Designing a nanobody against Cmr5

The target is the CRISPR type III-B/RAMP module-associated protein Cmr5 from Dethiosulfovibrio.

Target sequence: MTVTREQCFAQRAFKAVSDRIDGFGGSDRDKKLKEYKSFVRSFPALIQSCGLAQALAFAISKNHGDVVEDLMATLDHQGNSQDFQESVRTCQLRDYMRKSREAMDAAGWVKRYADGLIEDKE

Starting nanobody, numbered sequentially along the chain: QVQLQESGGGLVQAGGSLRLSCAASGSSSSIIGMGWYRQAPGKQREFVAISVEESTRYAGSVKGRFTISRDNAKNTVYLQMNSLEPEDTAVYYCNVMTPTGQYWGQGTQVTVSA

Backbone model:
């Protein structure tokens, strides 16, 4: 059976978000879930408005390395966050545009699952 | 262009069981995931259960009592609801996810009396 890129992103994002939700614990679990969901909801648009390289740096500066990791898992990117950021900073323009489009798509799947699986609590 | 039809709701006494069904039709796109959400009066819609490929996930409030299953040949998802409580009273919505978007059913009422 042939599996499309969107099907792969969907499956990987489901696992990444599920594992993230299960990984938050302790007395501030609800706060961490809320912060994760909030950042993930804005992340695709951030990539589009600021570019992939700046969006990644911003996520790290806001202590959302978790979102970068979940994006990387969805993309099936081998290596660590620093390698991913370096590859984005140093690639040719054609590759940068492709990477940015793929990353927006993948981040969109992470957003869809965060929206669907994380409850809004007050 | 996916049409969804929920069925199986109704009135049941606390401790009882119900089984919901949702059949998807009208789309040539591959269905990635199927799931259930619910909305009680005056509350926001909340997640209940989802099946994506070979994986499932449940809301904590229903884990152990509800079971999601799929018949891929019929593009149908089921929700077996056991040990029902009055707090489970809500309109239950089917959700279907494809590569191009999400689709929602019209909902089926589940009412659990004390």
């Amino acid at each position: 059976m042939t599996v499309t890129r969107e099907q792969c992103f969907a499956q990987r994002a489901f696992k990444a978000v599920s594992d993230r939700i299960d990984g938050f614990g302790g007395s501030d679990r609800d706060k961490k879930l809320k912060e994760y969901k909030s950042f993930v909801r804005s992340f695709p648009a951030l990539i589009q408005s600021c570019g992939l390289a700046q969006a990644l740096a911003f996520a790290i500066s806001k202590n959302h390395g978790d979102v970068v990791e979940d994006l990387m898992a969805t993309l099936d990117h081998q290596g660590n966050s620093q390698d991913f950021q370096e590859s984005v900073r140093t690639c040719q323009l054609r590759d940068y545009m492709r990477k940015s489009r793929e990353a927006m798509d993948a981040a969109g799947w992470v957003k869809r699952y965060a929206d669907g699986l994380i409850e809004d609590k007050e | 262009q996916v049409q969804l039809q929920e069925s199986g709701g109704g009135l049941v006494q606390a401790g009882g069981s119900l089984r919901l069904s949702c059949a998807a039709s009208g789309s040539s796109s591959s269905i990635i995931g199927m799931g259930w959400y619910r909305q009680a009066p005056g509350k926001q819609r909340e997640f209940v259960a989802i099946s994506v490929e070979e994986s499932t996930r449940y809301a904590g409030s229903v884990k152990g009592r509800f079971t999601i299953s799929r018949d891929n040949a019929k593009n149908t998802v089921y929700l077996q609801m056991n040990s029902l409580e009055p707090e489970d009273t809500a309109v239950y919505y089917c959700n279907v996810m494809t590569p191009t978007g999400q689709y929602w059913g019209q909902g089926t009422q589940v009412t659990v009396s004390a």

None of these binders has been made or tested, so every structure and binding effect is a prediction.

What happens when the starting nanobody receives Ser28Asp/Ser55Met? The result is a predicted gain, and this variant becomes the parent sequence. In CDR2, Ser55 touches only the target's Phe14, whereas the longer, flexible methionine also reaches Gln11 and Lys15. Position 28 in CDR1 makes no lasting contact before or after. Met55 is therefore the likelier contributor, though the two substitutions are not separated.

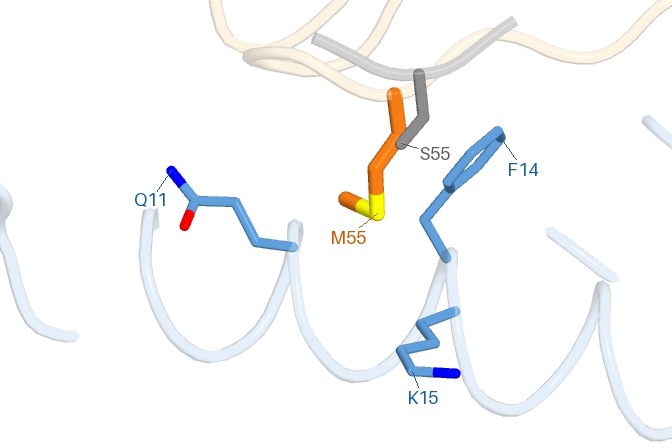
Ser55Met beside target Gln11, Phe14 and Lys15, with the old side chain gray, the new one orange and target residues blue. Each close-up shows one of several predicted models, with close polar atoms joined by dashes; the description keeps to bonds found in a majority of the models.

How does Met55Leu compare? It brings a predicted loss, so methionine stays. Leucine still lies against the target's Phe14 but lets go of Gln11 and Lys15. Both side chains are hydrophobic, which suggests that methionine's reach and unbranched shape matter here.

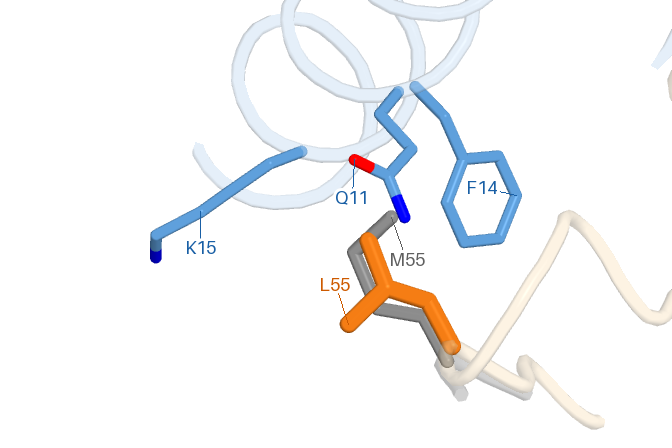
Met55Leu with target Gln11, Phe14 and Lys15.

What about Val52Met/Met55Gln, both in CDR2? The predicted loss is large. Met52 keeps the target's Phe14 and Tyr113 but trades Gln11 for Ala10. Gln55 stays on Phe14 and hydrogen-bonds to the Gln11 backbone, giving up methionine's packing against Gln11 and Lys15. The binder's Glu53 also leaves Gln11. The new bond apparently cannot make up for the disturbed packing.

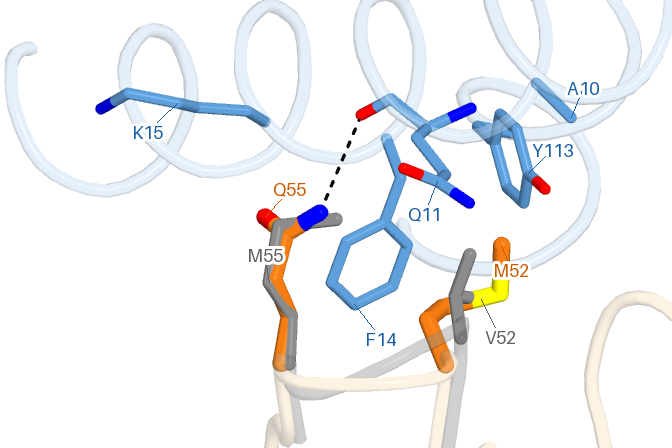
Val52Met/Met55Gln with target Ala10, Gln11, Phe14, Lys15 and Tyr113.

What does Gly33Ala do in CDR1? It gives a large predicted gain and is carried into the parent sequence. Glycine has no steady contact, and alanine only grazes the target's Tyr113. In CDR3, however, the backbones of Thr98 and Pro99 now hydrogen-bond to the target's Arg112. Alanine restricts the backbone more than glycine and may help seat the loops, since its own contact seems too light to explain the effect.

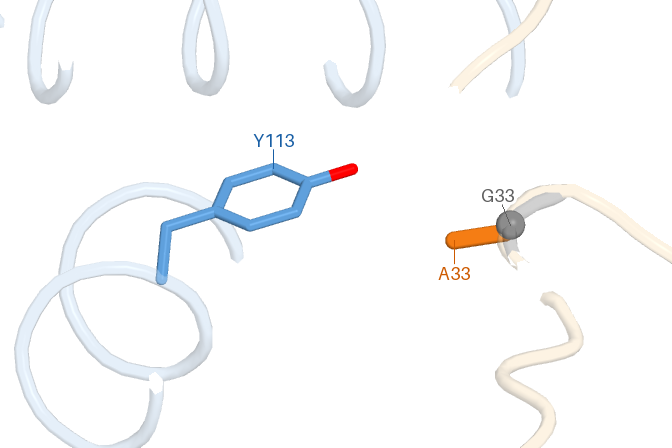
Gly33Ala next to target Tyr113.

Does reversing a charge with Glu53Lys matter? Predicted binding is essentially unchanged, and the parent sequence stands. Glu53 in CDR2 now both touches and hydrogen-bonds to the target's Gln11, while lysine keeps only the touch. Neither that bond nor the sign of the charge appears important.

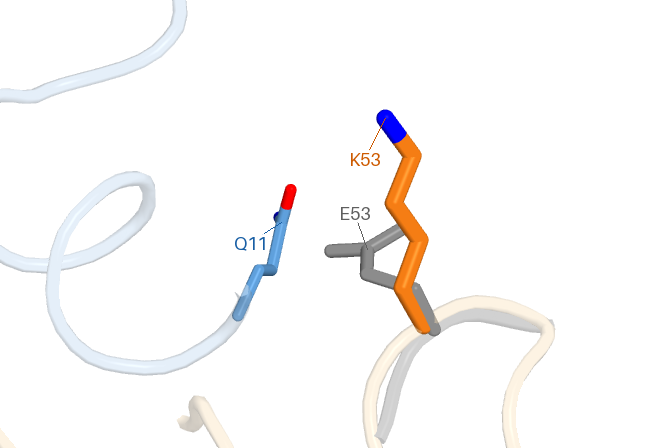
Glu53Lys beside target Gln11.

How does Thr56Tyr/Arg57Tyr/Thr100Tyr fare? A large predicted loss follows. Arg57 in CDR2 lies across the target's Phe14, Ser18, Ile21 and Leu117 and forms a salt bridge with Asp22. Tyrosine keeps much of that packing but misses Ile21 and offers Asp22 a neutral hydrogen bond, a plausible source of the loss. Tyr56 skims Phe14 as threonine does, and Tyr100 in CDR3 gives up a faint contact with the target's Arg112.

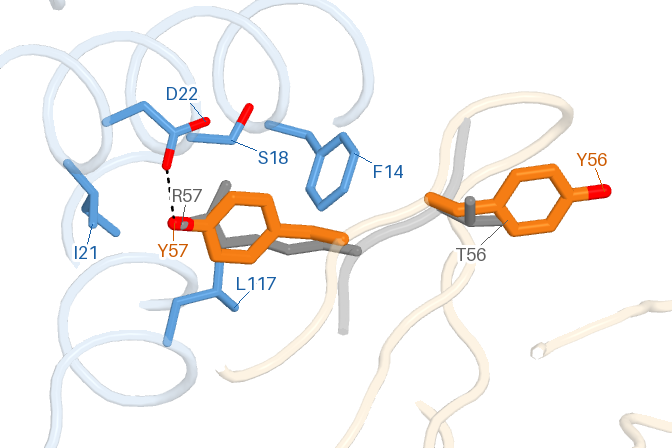
Arg57Tyr and Thr56Tyr with target Phe14, Ser18, Ile21, Asp22 and Leu117.

What comes of Thr100Pro? There is no appreciable predicted gain or loss, and it is not kept. Either residue only brushes the target's Arg112, although the binder's Met97 now rests against that arginine. Even a rigid proline seems acceptable at this edge of the interface.

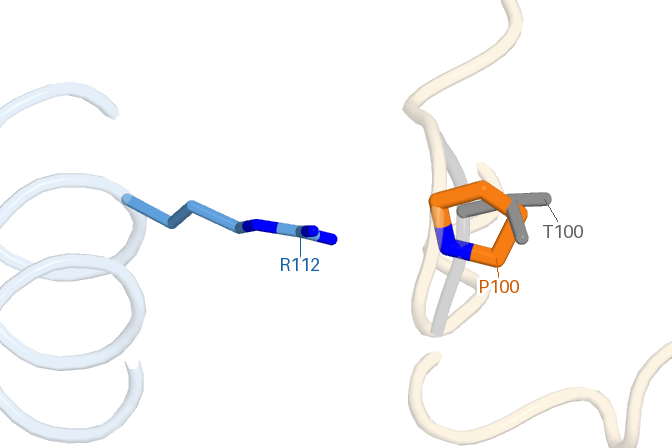
Thr100Pro near target Arg112.

What is the effect of Thr56Ile/Arg57Lys/Met97Phe? Together they cause a large predicted loss. Lys57 preserves the salt bridge to the target's Asp22 and most of the packing, but not the contact with Ser18. In CDR3, Met97 sits against the target's Trp109 and Tyr113, while the stiffer phenylalanine exchanges Tyr113 for Arg112. Ile56 remains marginal. Either 57 or 97 could be responsible, and keeping the salt bridge does not by itself protect the design.

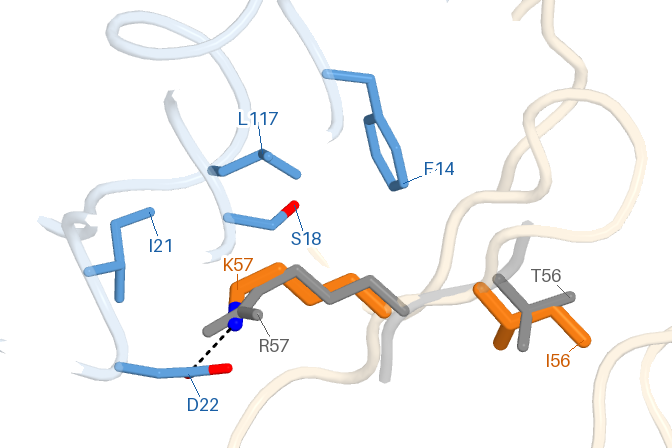
Arg57Lys and Thr56Ile with target Phe14, Ser18, Ile21, Asp22 and Leu117.

And Met55Glu/Met97Trp/Pro99Tyr? This variant shows a large predicted loss. Glu55 holds the target's Phe14 but not Gln11, and Trp97 swaps Trp109 for Arg112 while staying on Tyr113. Tyr99 repeats proline's contacts with the target's Glu6 and Arg112. Elsewhere the binder's Ile32 leaves Gln7, Val52 leaves Gln11, and Arg57 nears the target's like-charged Arg29. Such scattered changes suggest a shifted fit, with no single cause identifiable.

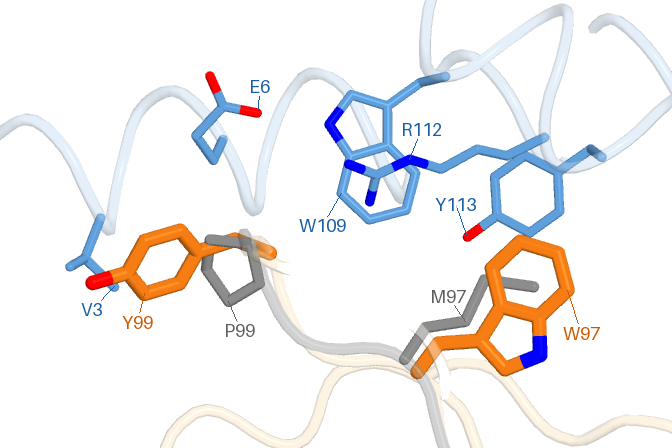
Pro99Tyr and Met97Trp with target Val3, Glu6, Trp109, Arg112 and Tyr113.

Where does Arg57Ala/Pro99Ser lead? It leads to a large predicted loss, and the nanobody can no longer be placed reliably on the target. New contacts therefore cannot be read. Alanine has neither the length nor the charge to span from the target's Phe14 to Asp22, making it the likelier cause, although Ser99 is not tried alone.

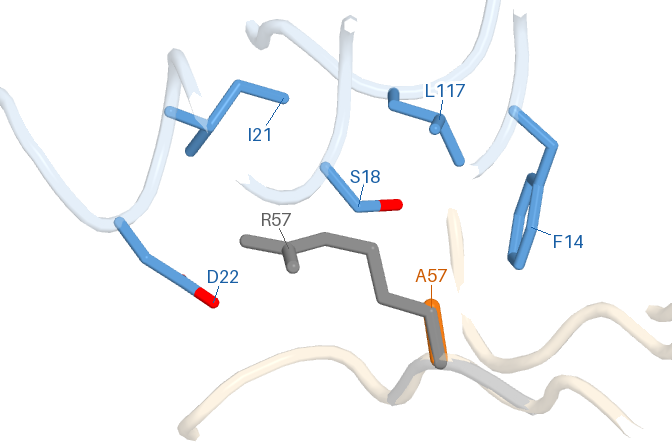
Arg57Ala, laid onto the parent's pose, with target Phe14, Ser18, Ile21, Asp22 and Leu117.

What changes with Glu53Gln/Thr100Tyr? Predicted binding stays level, and so the parent sequence remains. Glutamine reproduces glutamate's packing and hydrogen bond with the target's Gln11, without the charge. Tyr100 grazes the target's Val3 in place of Arg112. Its tolerance here suggests that it is not the main problem in the triple tyrosine variant.

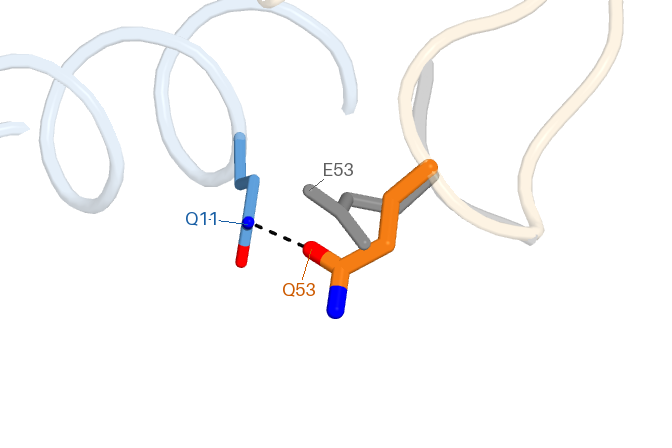
Glu53Gln beside target Gln11.

Does Thr56Ser make a difference? No clear one is predicted, and threonine is retained. Both residues only skim the target's Phe14, so the methyl group that serine lacks probably does little at the interface.

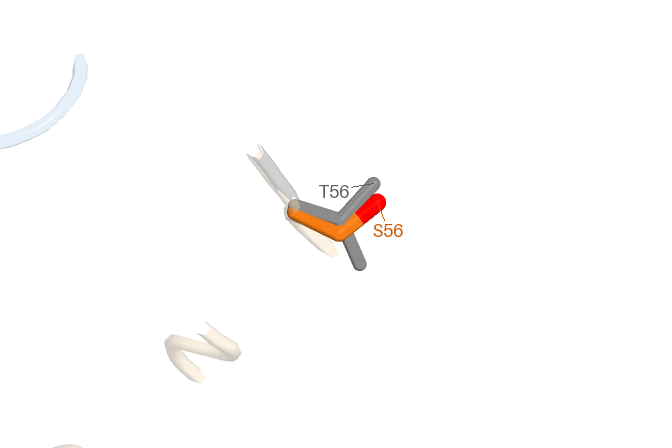
Thr56Ser, with no target residue close enough to be drawn.

How is Val52Ile received? It produces a predicted loss. Valine nestles among the target's Gln11, Phe14 and Tyr113, whereas isoleucine picks up Ala10 and loses Tyr113. With only one carbon added, this points to a snug site where extra bulk changes how the side chain sits.

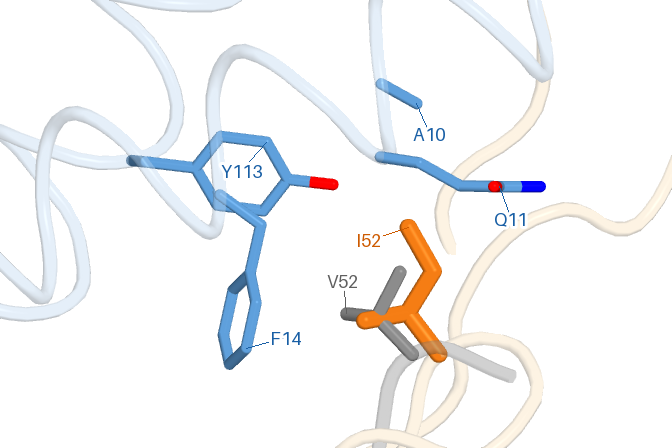
Val52Ile with target Ala10, Gln11, Phe14 and Tyr113.

What does Thr56Val/Pro99Ile bring? The prediction is about even with the parent sequence, which is kept. Val56 stays at the fringe of the target's Phe14, and Ile99 preserves the packing on Glu6 and the backbone bond to Arg112. A backbone bond needs no particular side chain, which may explain the tolerance. The binder's Ile32 slips off the target's Ala10 at no evident cost.

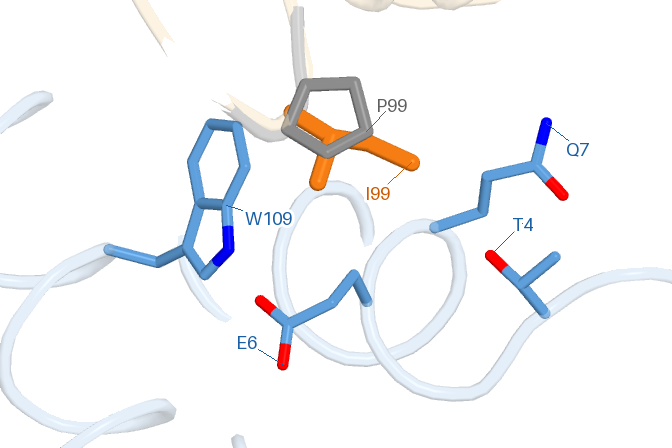
Pro99Ile with target Thr4, Glu6, Gln7 and Trp109.

How does Glu53Ser/Pro99Leu/Gly101Ala turn out? It is neutral in predicted binding and is set aside. Ser53 touches the target's Gln11 without a hydrogen bond, Leu99 stays on Glu6, and Ala101 in CDR3 loses a light contact with Arg112. The backbone bonds from binder positions 98 and 99 to Arg112 also disappear, so they may not be the main reason for the predicted gain from Gly33Ala.

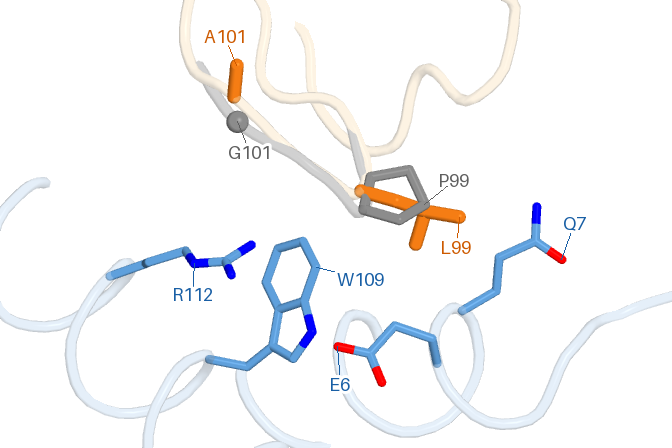
Pro99Leu and Gly101Ala with target Glu6, Gln7, Trp109 and Arg112.

What follows from Ile32Leu/Glu53Gly/Gly101Asp? A predicted gain makes this the new parent sequence. In CDR1, Leu32 keeps isoleucine's contacts with the target's Gln7, Ala10 and Trp109 and adds Glu6. Gly53 all but abandons Gln11, and Asp101 only brushes Arg112, with no salt bridge despite their opposite charges. The binder's Ile50 newly reaches Tyr113, and Met97 reaches Arg112. Broader packing may explain the gain, but no substitution can be credited alone.

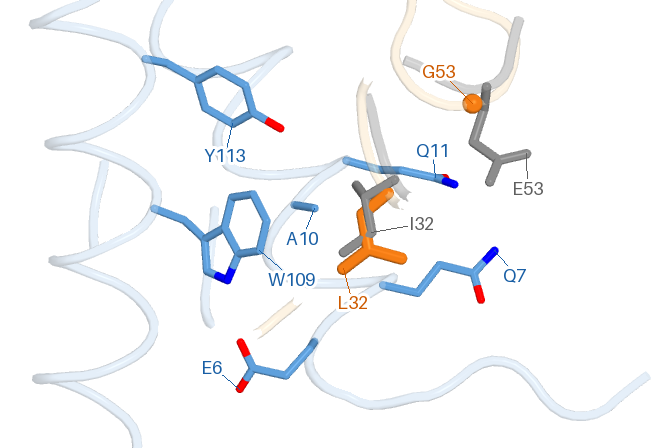
Ile32Leu and Glu53Gly with target Glu6, Gln7, Ala10, Gln11, Trp109 and Tyr113.

What happens in CDR3 with Thr98Glu/Asp101Glu? The pair gives a predicted loss. Glu98 keeps the backbone bond to the target's Arg112 and Glu101 still just grazes it, so neither forms a salt bridge. The binder's Pro99 gains the target's Trp109, but Leu32 comes away from Glu6, Ala10 and Trp109. The cost may thus be indirect, through loosened CDR1 packing.

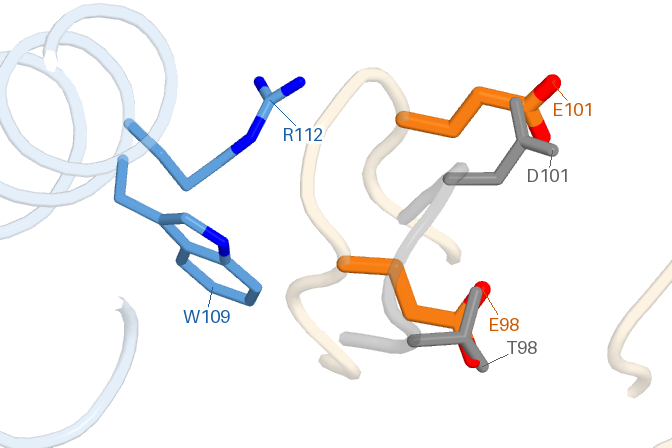
Thr98Glu/Asp101Glu with target Trp109 and Arg112.

How does Val52Trp/Thr56Tyr compare with the parent sequence? The predicted loss is large, and no trustworthy pose emerges from which to read contacts. Tryptophan is probably too bulky for valine's place among the target's Gln11, Phe14 and Tyr113, in keeping with the isoleucine result. Tyr56 appears earlier in a variant that holds its pose, though it cannot be cleared here.

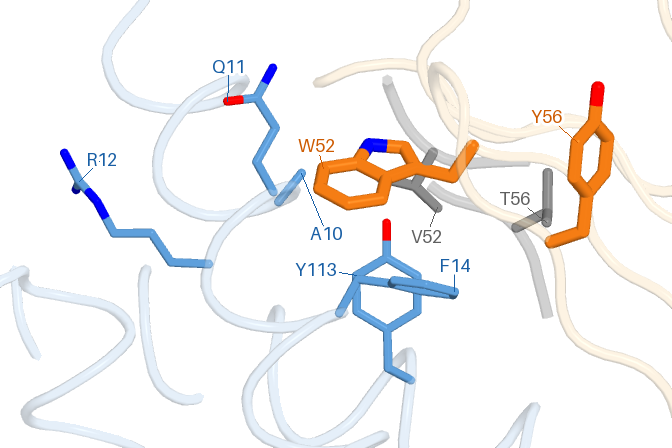
Val52Trp/Thr56Tyr with target Ala10, Gln11, Arg12, Phe14 and Tyr113.

What does Thr98Asn/Pro99Ala do? Predicted binding hardly moves, and the parent sequence is unchanged. Both positions keep their backbone bonds to the target's Arg112, Ala99 still touches Glu6, and the binder's Thr100 adds its own backbone bond to Arg112. Once more, bonding to this arginine does not seem to decide the outcome.

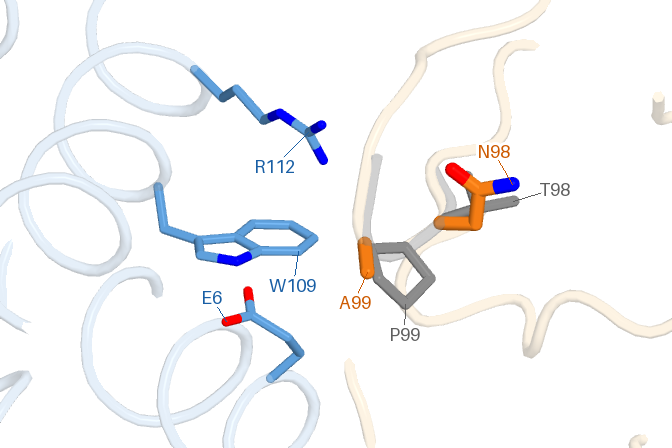
Pro99Ala and Thr98Asn with target Glu6, Trp109 and Arg112.

The best design overall carries Ser28Asp/Ile32Leu/Gly33Ala/Glu53Gly/Ser55Met/Gly101Asp. It shows a large predicted gain over the starting nanobody, and its interface is modelled with confidence.

Final sequence: QVQLQESGGGLVQAGGSLRLSCAASGSDSSILAMGWYRQAPGKQREFVAISVGEMTRYAGSVKGRFTISRDNAKNTVYLQMNSLEPEDTAVYYCNVMTPTDQYWGQGTQVTVSA

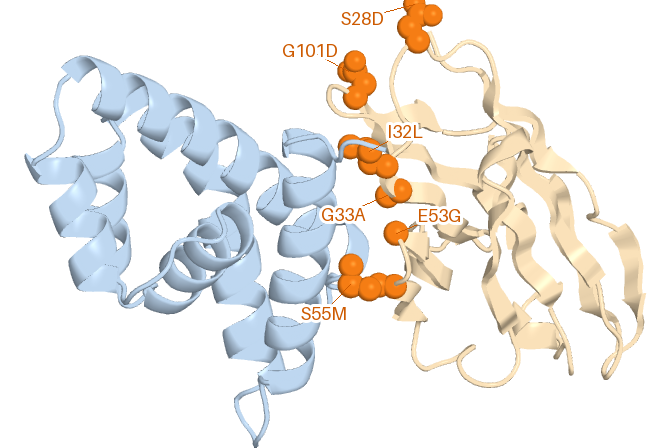
The final complex, with the target pale blue, the binder pale orange and side chains that differ from the start as orange spheres.

What, then, does this target want from a binder? The predictions favor close, mostly hydrophobic packing on its helices, especially around Phe14, Trp109 and Tyr113. In the binder's CDR2, that means a compact valine at 52, a long, flexible methionine at 55, and an arginine at 57 that both covers the surface and pairs with the target's Asp22. In CDR1 they favor alanine over glycine at 33, the clearest single gain, and a branched hydrophobic residue at 32, with leucine in the best design. In CDR3 they favor Met97 against the target's Trp109, Arg112 and Tyr113. The binder's Ile50 on Phe14 and Tyr113, and its framework residues Tyr37 on Gly116 and Phe47 on Leu117, also contribute contacts but are never varied.

The predictions argue against enlarging binder position 52 or shortening Met55. Every variant that replaces Arg57, puts an aromatic ring at 97 or pairs glutamates at 98 and 101 also shows a predicted loss, though always with several substitutions at once. Binder positions 53, 56, 99 and 100 accept a range of side chains, and hydrogen bonds to the target's Gln11 or Arg112 appear to be worth less than a well-packed fit.